The target is a four helix bundle protein from an unclassified Gemmatimonas.

Target sequence: MPTHRDLKVWQRSHDLAARIHDVTRGNPAATAPDLVSQIRRSAQSIPANIAEGRGLRTNPQFRRHLDIALGSAAETDAHLSVCLDRDLLSAKLVLDLRDELSTIQRMLVALKGSLPQR

Starting nanobody (VHH) binder, numbered sequentially along its chain: EVQLVESGGRLVRTGGSLRLSCAASGLTDGSYIMSWFRQAPGKEREVVADIMSSSGFTWHADFVKGRFTISRDNAKNTVYLQMNSLKPEDTAVYYCARSSIYSPSRPDHWGQGTQVTVSS

All structures and binding changes described here are computational predictions, not experimental observations.

## Mutant 1

Q: If we make M52F, S105G and R106H in the starting binder, do we lose affinity?

A: Yes, predicted affinity falls sharply. In the starting design, M52 in CDR2 rests against target G71 and S72, S105 in CDR3 hydrogen-bonds to target E52 and H65, and R106 has no stable partner. The mutant cannot be placed reliably, and no single substitution can be blamed. The starting design remains the current lead.

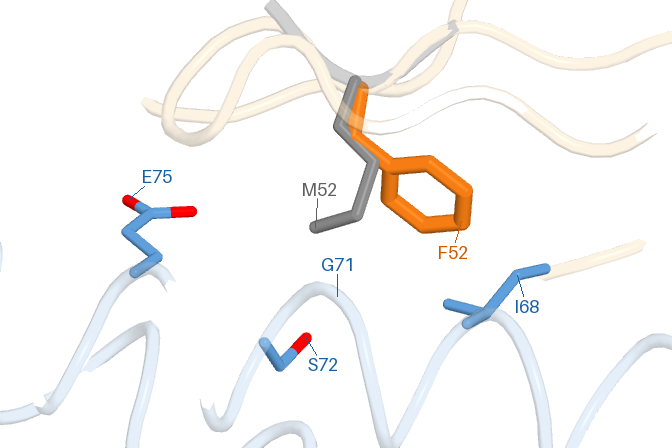
M52F overlaid on the earlier pose near target I68, G71, S72 and E75, with the old side chain gray, the new one orange and target residues blue. Here and below, any dashes link polar atoms that lie close in one sampled model; the text goes by what most predictions agree on, which may be fewer bonds.

## Mutant 2

Q: What happens to binding if we go with S31D and S103R?

A: Predicted binding gets weaker. In CDR1, S31 makes a backbone hydrogen bond to target R41. D31 forms a salt bridge with that arginine but also approaches the target's negative E75, which may cancel the benefit. Binder position 103 only grazes target E52, before and after. Neither substitution is kept.

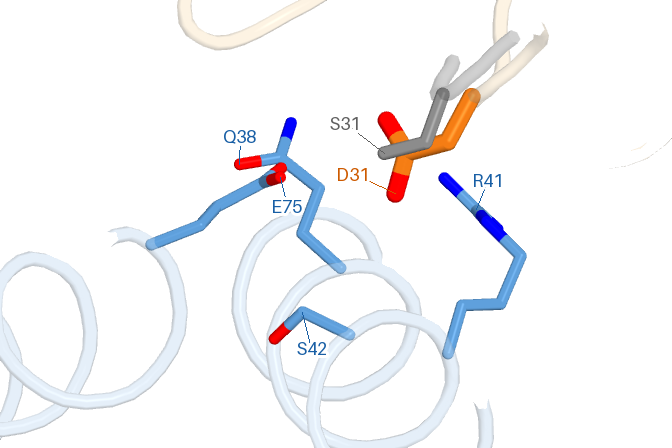
S31D beside target Q38, R41, S42 and E75.

## Mutant 3

Q: Is S54R bad news for binding?

A: No, good news: predicted binding rises. S54 in CDR2 hydrogen-bonds to target E75, whereas R54 lies against E75 and hydrogen-bonds to target Q38. Arginine's reach and positive charge plausibly suit this spot. Other contacts shift too, with binder M52 gaining target I68 and binder Y102 losing target A48. This becomes the current lead.

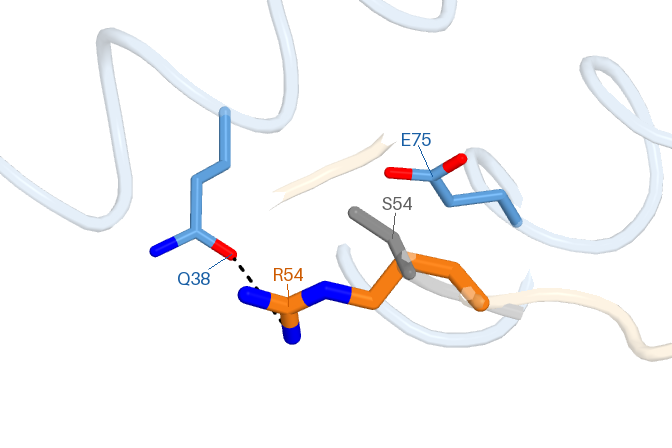
S54R with target Q38 and E75.

## Mutant 4

Q: If we make R54N, do we lose affinity?

A: Yes, computed affinity falls. N54 touches and hydrogen-bonds to target E75, but the bond to target Q38 is gone, and binder F57 loses contact with target A74. A short, neutral amide apparently cannot replace arginine's length and charge. The current lead keeps R54.

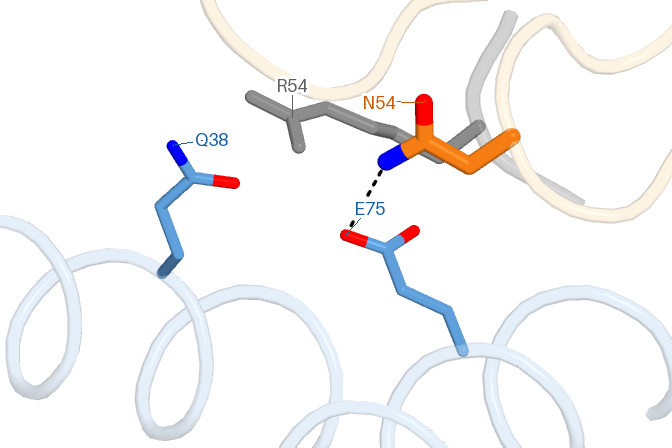
R54N with target Q38 and E75.

## Mutant 5

Q: What happens to binding with S31R, W59D and S105H?

A: Predicted binding gets much weaker. In the current lead, S31 and S105 hydrogen-bond to target E75 and E52 respectively, and W59 lies against target R64 and D67. The mutant has no dependable pose. An aspartate beside target D67 could be repelled, but any of the three changes might be responsible, and all are dropped.

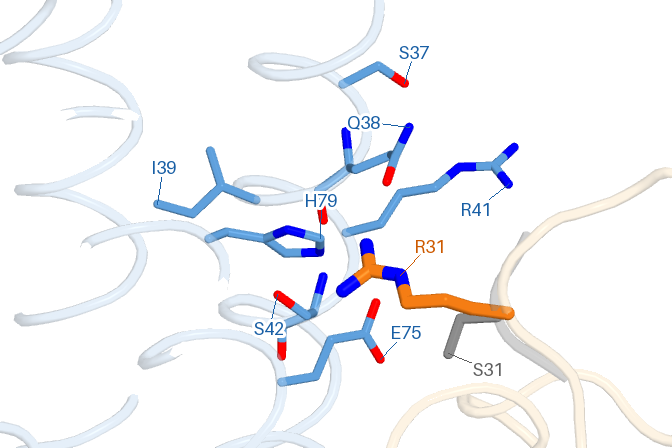
S31R overlaid on the earlier pose near target Q38, R41, S42 and E75.

## Mutant 6

Q: Is I101R bad news for binding?

A: Yes, modelled binding suffers badly in this lead. I101 in CDR3 sits against target S45, and its backbone hydrogen-bonds to target S45 and N49. With R101 added to a binder already carrying R54, no reliable complex emerges, so there are no new contacts to explain the loss. I101 stays.

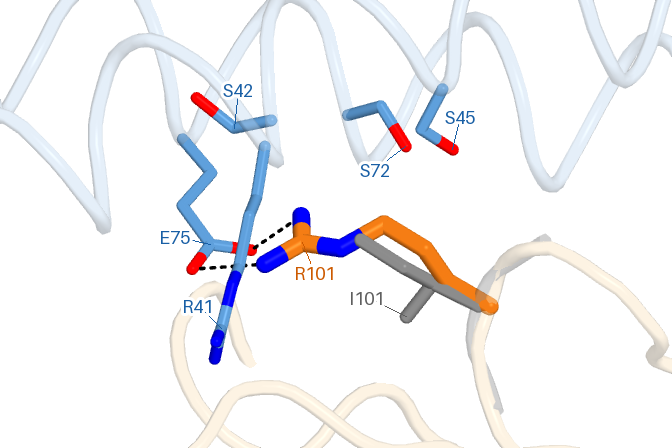
I101R among target R41, S42, S45, S72 and E75.

## Mutant 7

Q: If we make S103R alone, do we lose affinity?

A: No, predicted affinity is about the same. Serine and arginine both merely brush target E52, so the added charge finds no salt bridge. This points to S31D as the likelier cause of mutant 2's decline, although the lead was different then. S103R is not carried forward.

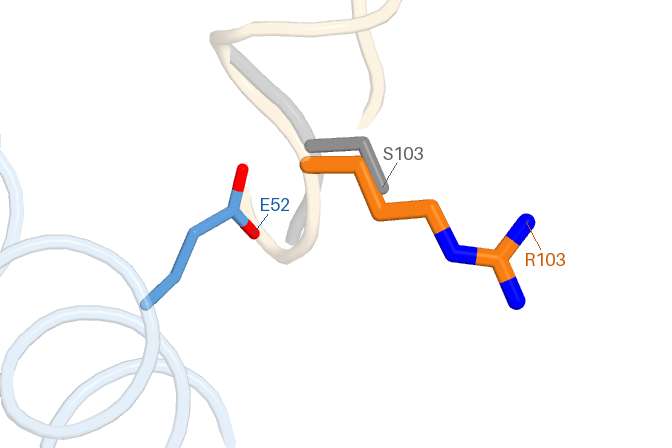
S103R beside target E52.

## Mutant 8

Q: What happens to binding if we combine I101R and S103R?

A: It is predicted to get much weaker. The binder cannot be positioned with confidence, leaving the fate of its backbone bonds to target S45 and N49 unknown. Given mutants 6 and 7, I101R is the probable cause. The current lead is unchanged.

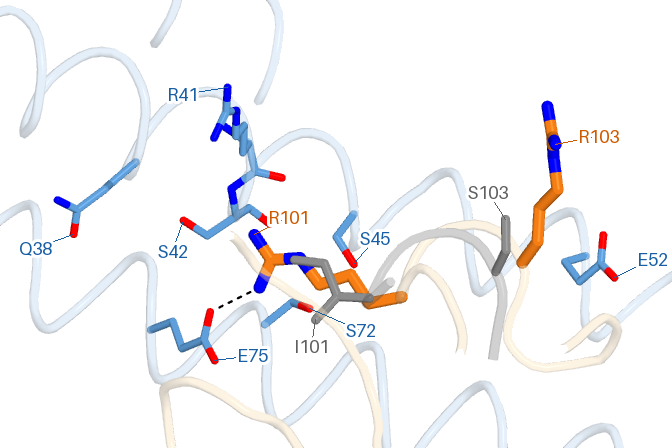
I101R and S103R with target R41, S45, E52, S72 and E75.

## Mutant 9

Q: Are M52R, R54S and G56S bad news for binding?

A: No, the news is neutral: computed binding is roughly unchanged. M52 touches target I68 and G71, while R52 hydrogen-bonds to target S72 and the I68 backbone and forms a salt bridge with E75. Binder S54 trades the bond to target Q38 for one to E75, and binder S56 has no lasting contact. The gain of one arginine may offset the loss of the other. The current lead stays.

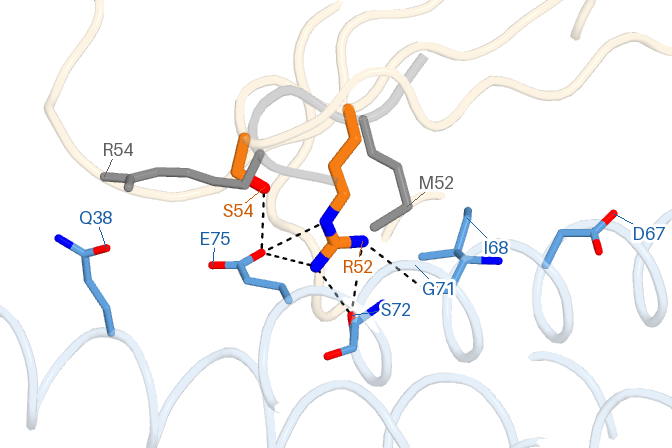
M52R and R54S with target Q38, I68, G71, S72 and E75.

## Mutant 10

Q: If we make W59Q, do we lose affinity?

A: No, modelled affinity is more or less kept. W59 in CDR2 covers target R64 and D67, whereas Q59 touches only D67. Binder F57 also picks up target D67, and binder S105 gains a hydrogen bond to target H65, perhaps compensating. The large ring seems dispensable here, but the current lead retains it.

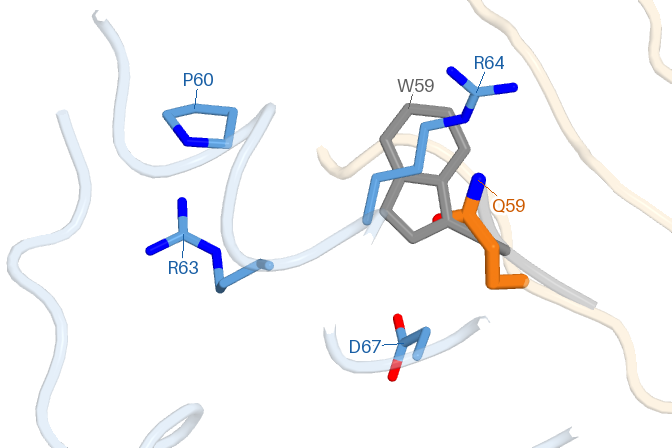
W59Q near target P60, R63, R64 and D67.

## Mutant 11

Q: What happens to binding if we go with S55N, I101P and Y102K?

A: Predicted binding weakens. Binder P101 keeps the backbone bond to target N49 but loses both bonding and packing with S45, consistent with proline's lack of a backbone NH. K102 gives up the tyrosine's contacts with target R41 while gaining A48, and binder N55 hydrogen-bonds to the backbone of target G71. The CDR3 losses may dominate, but the effects cannot be separated. None is kept.

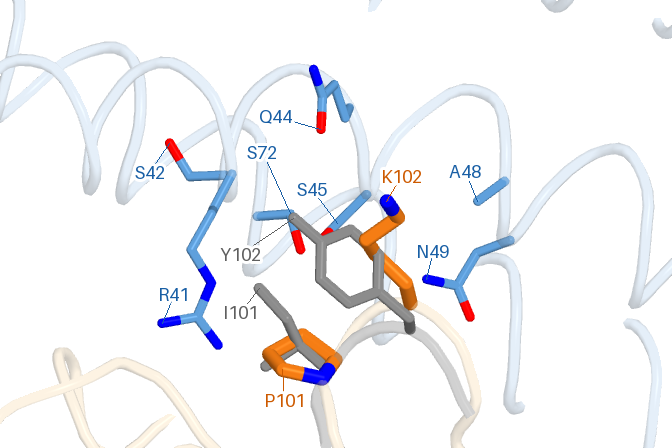
Y102K and I101P with target R41, Q44, S45, A48 and N49.

## Mutant 12

Q: Are M52R, R54S and G56D bad news for binding?

A: No, good news: binding is predicted to rise. Binder R52 again bonds to target I68, S72 and E75, and binder S54 to E75. The only sequence difference from mutant 9 is aspartate instead of serine at position 56, so D56 appears to supply the edge. It has no steady target partner, and the contacts do not explain its benefit. All three substitutions enter the current lead.

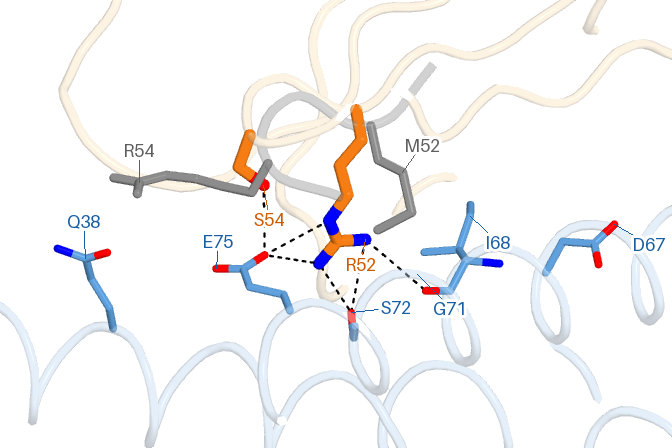
M52R and R54S beside target Q38, D67, I68, G71, S72 and E75.

## Mutant 13

Q: If we make F57L, Y102W and S103D, do we lose affinity?

A: Yes, predicted affinity falls. Binder F57 rests on target L70 and G71, while the smaller L57 scarcely reaches G71. W102 holds on to target R41 and S45 but loses Q44 and A48. D103 brings a negative charge near target E52, which loses its bond to the backbone of binder S105. Poorer packing and repulsion could both contribute, and the mutant is set aside.

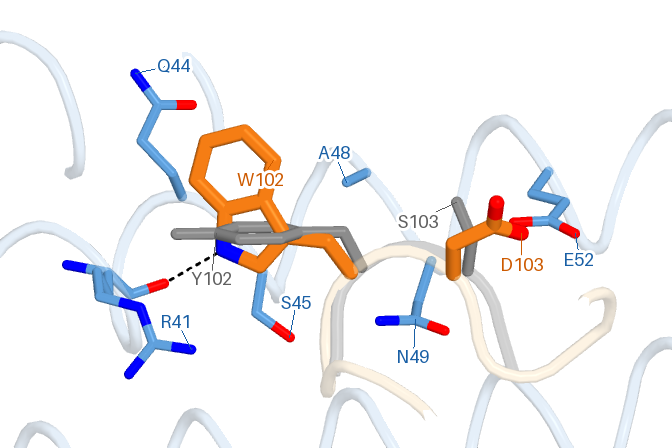
Y102W and S103D with target R41, Q44, S45, A48 and E52.

## Mutant 14

Q: What happens to binding with I101R, now that the current lead carries R52, S54 and D56?

A: Computed binding gets far weaker. I101 engages target S45 and N49, but the mutant yields no trustworthy pose to compare. As in mutant 6, the binder already has a CDR2 arginine at target E75, so crowding of positive charges is one possible reason. The current lead stands.

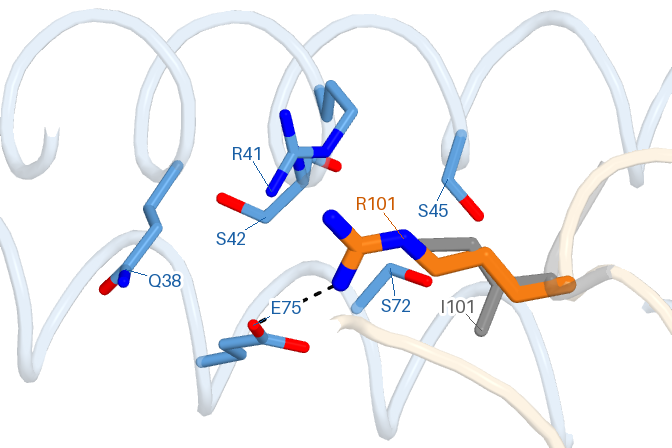
I101R near target Q38, R41, S42, S45, S72 and E75.

## Mutant 15

Q: Is R52E bad news for binding?

A: Yes, predicted binding suffers greatly. Binder R52 forms a salt bridge with target E75 and hydrogen-bonds to S72 and the I68 backbone. Glutamate would probably turn that attraction into repulsion, although there is no reliable structure to confirm it. R52 is retained.

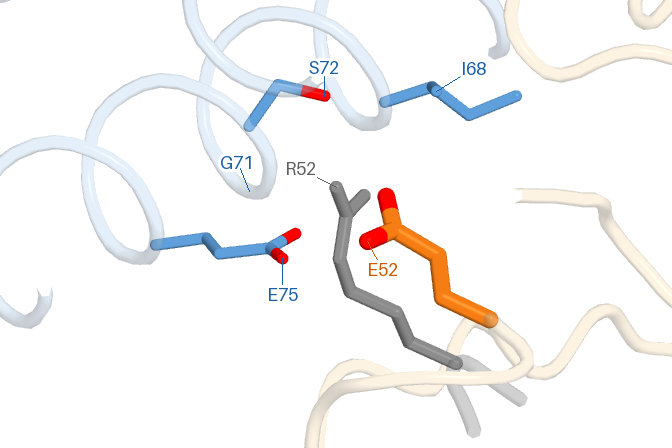
R52E with target I68, G71, S72 and E75.

## Mutant 16

Q: If we make I101R and S103R in this lead, do we lose affinity?

A: Yes, modelled affinity drops steeply. Beforehand, binder I101 bonds to target S45 and N49, and binder S103 only skims target E52. Afterwards, no convincing complex forms. As in mutant 8, S103R does not rescue I101R, and neither is adopted.

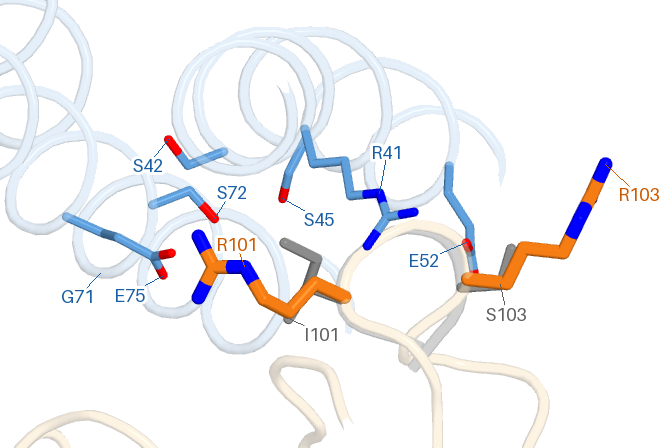
I101R and S103R overlaid on the earlier pose near target S42, S45, E52, S72 and E75.

## Mutant 17

Q: What happens to binding if we go with S31N and S105K?

A: It is expected to be much weaker. Binder S31 hydrogen-bonds to target E75, and binder S105 holds target E52 through both backbone and side chain. Lysine complements that glutamate's charge but may be too long for the serine's place. With an uncertain pose and two changes, this remains a guess. Both serines stay.

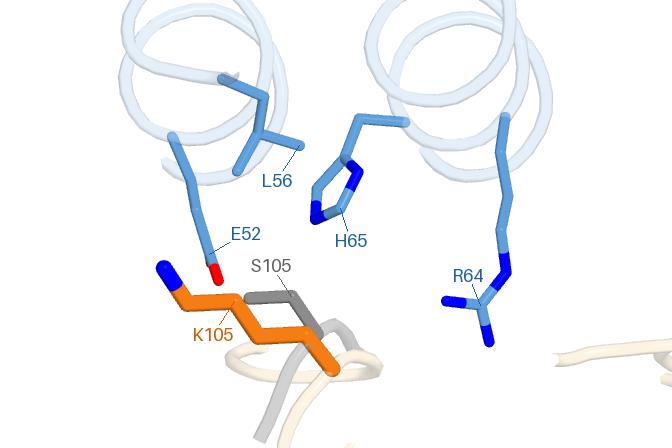
S105K among target E52, L56, R64 and H65.

## Mutant 18

Q: Are F57Y, S103G and S105R bad news for binding?

A: Yes, computed binding suffers severely. In the current lead, F57 contacts target L70 and G71, while S103 grazes and S105 bonds to target E52. The mutant has no well-defined placement. Every mutant replacing S105 has fared very poorly, which suggests that this serine matters, though it is never changed alone. The current lead is kept.

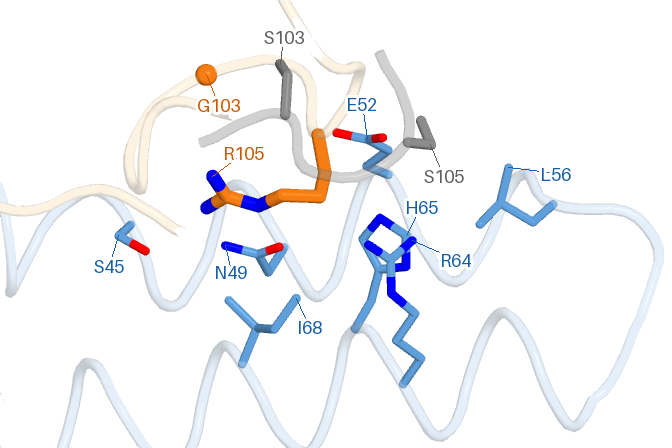
S105R and S103G overlaid on the earlier pose near target N49, E52, L56, R64 and H65.

## Mutant 19

Q: If we make R52M and I101R, do we lose affinity?

A: No, we gain a great deal of predicted affinity. Binder M52 only brushes target I68, S72 and E75, and R101 takes over the hydrogen bond to S72 and salt bridge to E75 that binder R52 made. R101 also lies against target S42 and S45, hydrogen-bonds to S45 and keeps the backbone bond to N49.

Every earlier I101R mutant carries another arginine, at binder position 52 or 54, that already contacts target E75. The likely lesson is that this site accommodates one arginine, best supplied from position 101. Both substitutions are kept.

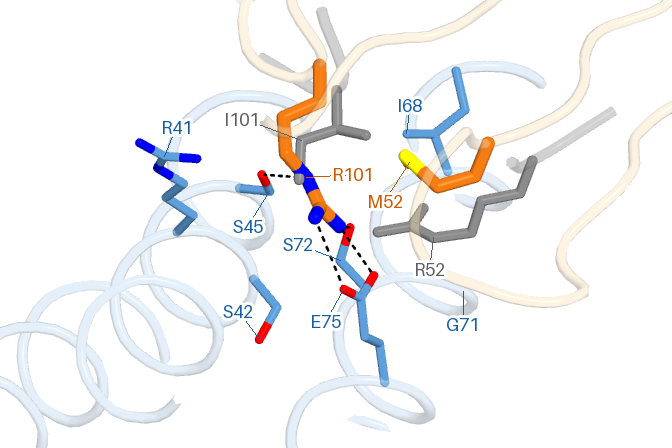
I101R and R52M with target S42, S45, I68, S72 and E75.

## What the predictions favor

Mutant 19 is the best design overall, with a confidently modelled interface and far better predicted binding than the start. Since positions 52 and 54 return to their original residues, its net substitutions are G56D and I101R.

Final sequence: EVQLVESGGRLVRTGGSLRLSCAASGLTDGSYIMSWFRQAPGKEREVVADIMSSSDFTWHADFVKGRFTISRDNAKNTVYLQMNSLKPEDTAVYYCARSSRYSPSRPDHWGQGTQVTVSS

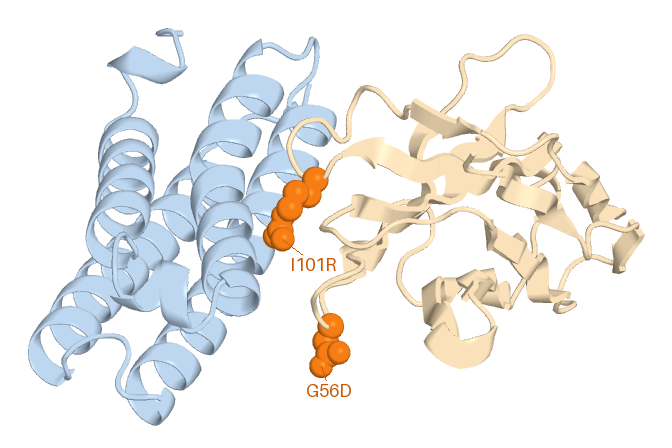
The whole final complex, with the target pale blue, the binder pale orange and side chains that differ from the start as orange spheres.

Above all, the predictions favor a single arginine near target E75, preferably at binder position 101, where it also reaches target S45 and S72. It does best alongside neutral M52 and small, polar S54 in the binder. Aspartate is favored over serine at binder position 56, for reasons the contacts do not reveal.

In the rest of CDR3, the favored design has aromatic Y102 across target R41, Q44, S45 and A48, and P104 against target N49, H65 and I68. The binder's small S105 hydrogen-bonds to target E52, joined by binder S103 and a salt bridge from binder R106. In CDR2, aromatic F57 covers target D67, I68 and G71, acidic D50 pairs with target R64, and position 59 accepts tryptophan or glutamine against target D67. Support for keeping F57, Y102 and S105 comes only from combined substitutions, and D50 and P104 are never varied.

The predictions disfavor pairing R101 with R52 or R54, and placing glutamate at binder position 52. More tentatively, they disfavor aspartate at binder position 31 or 103, close to the target's glutamates, as well as proline at 101 and replacing S105 with glycine or a bulky residue.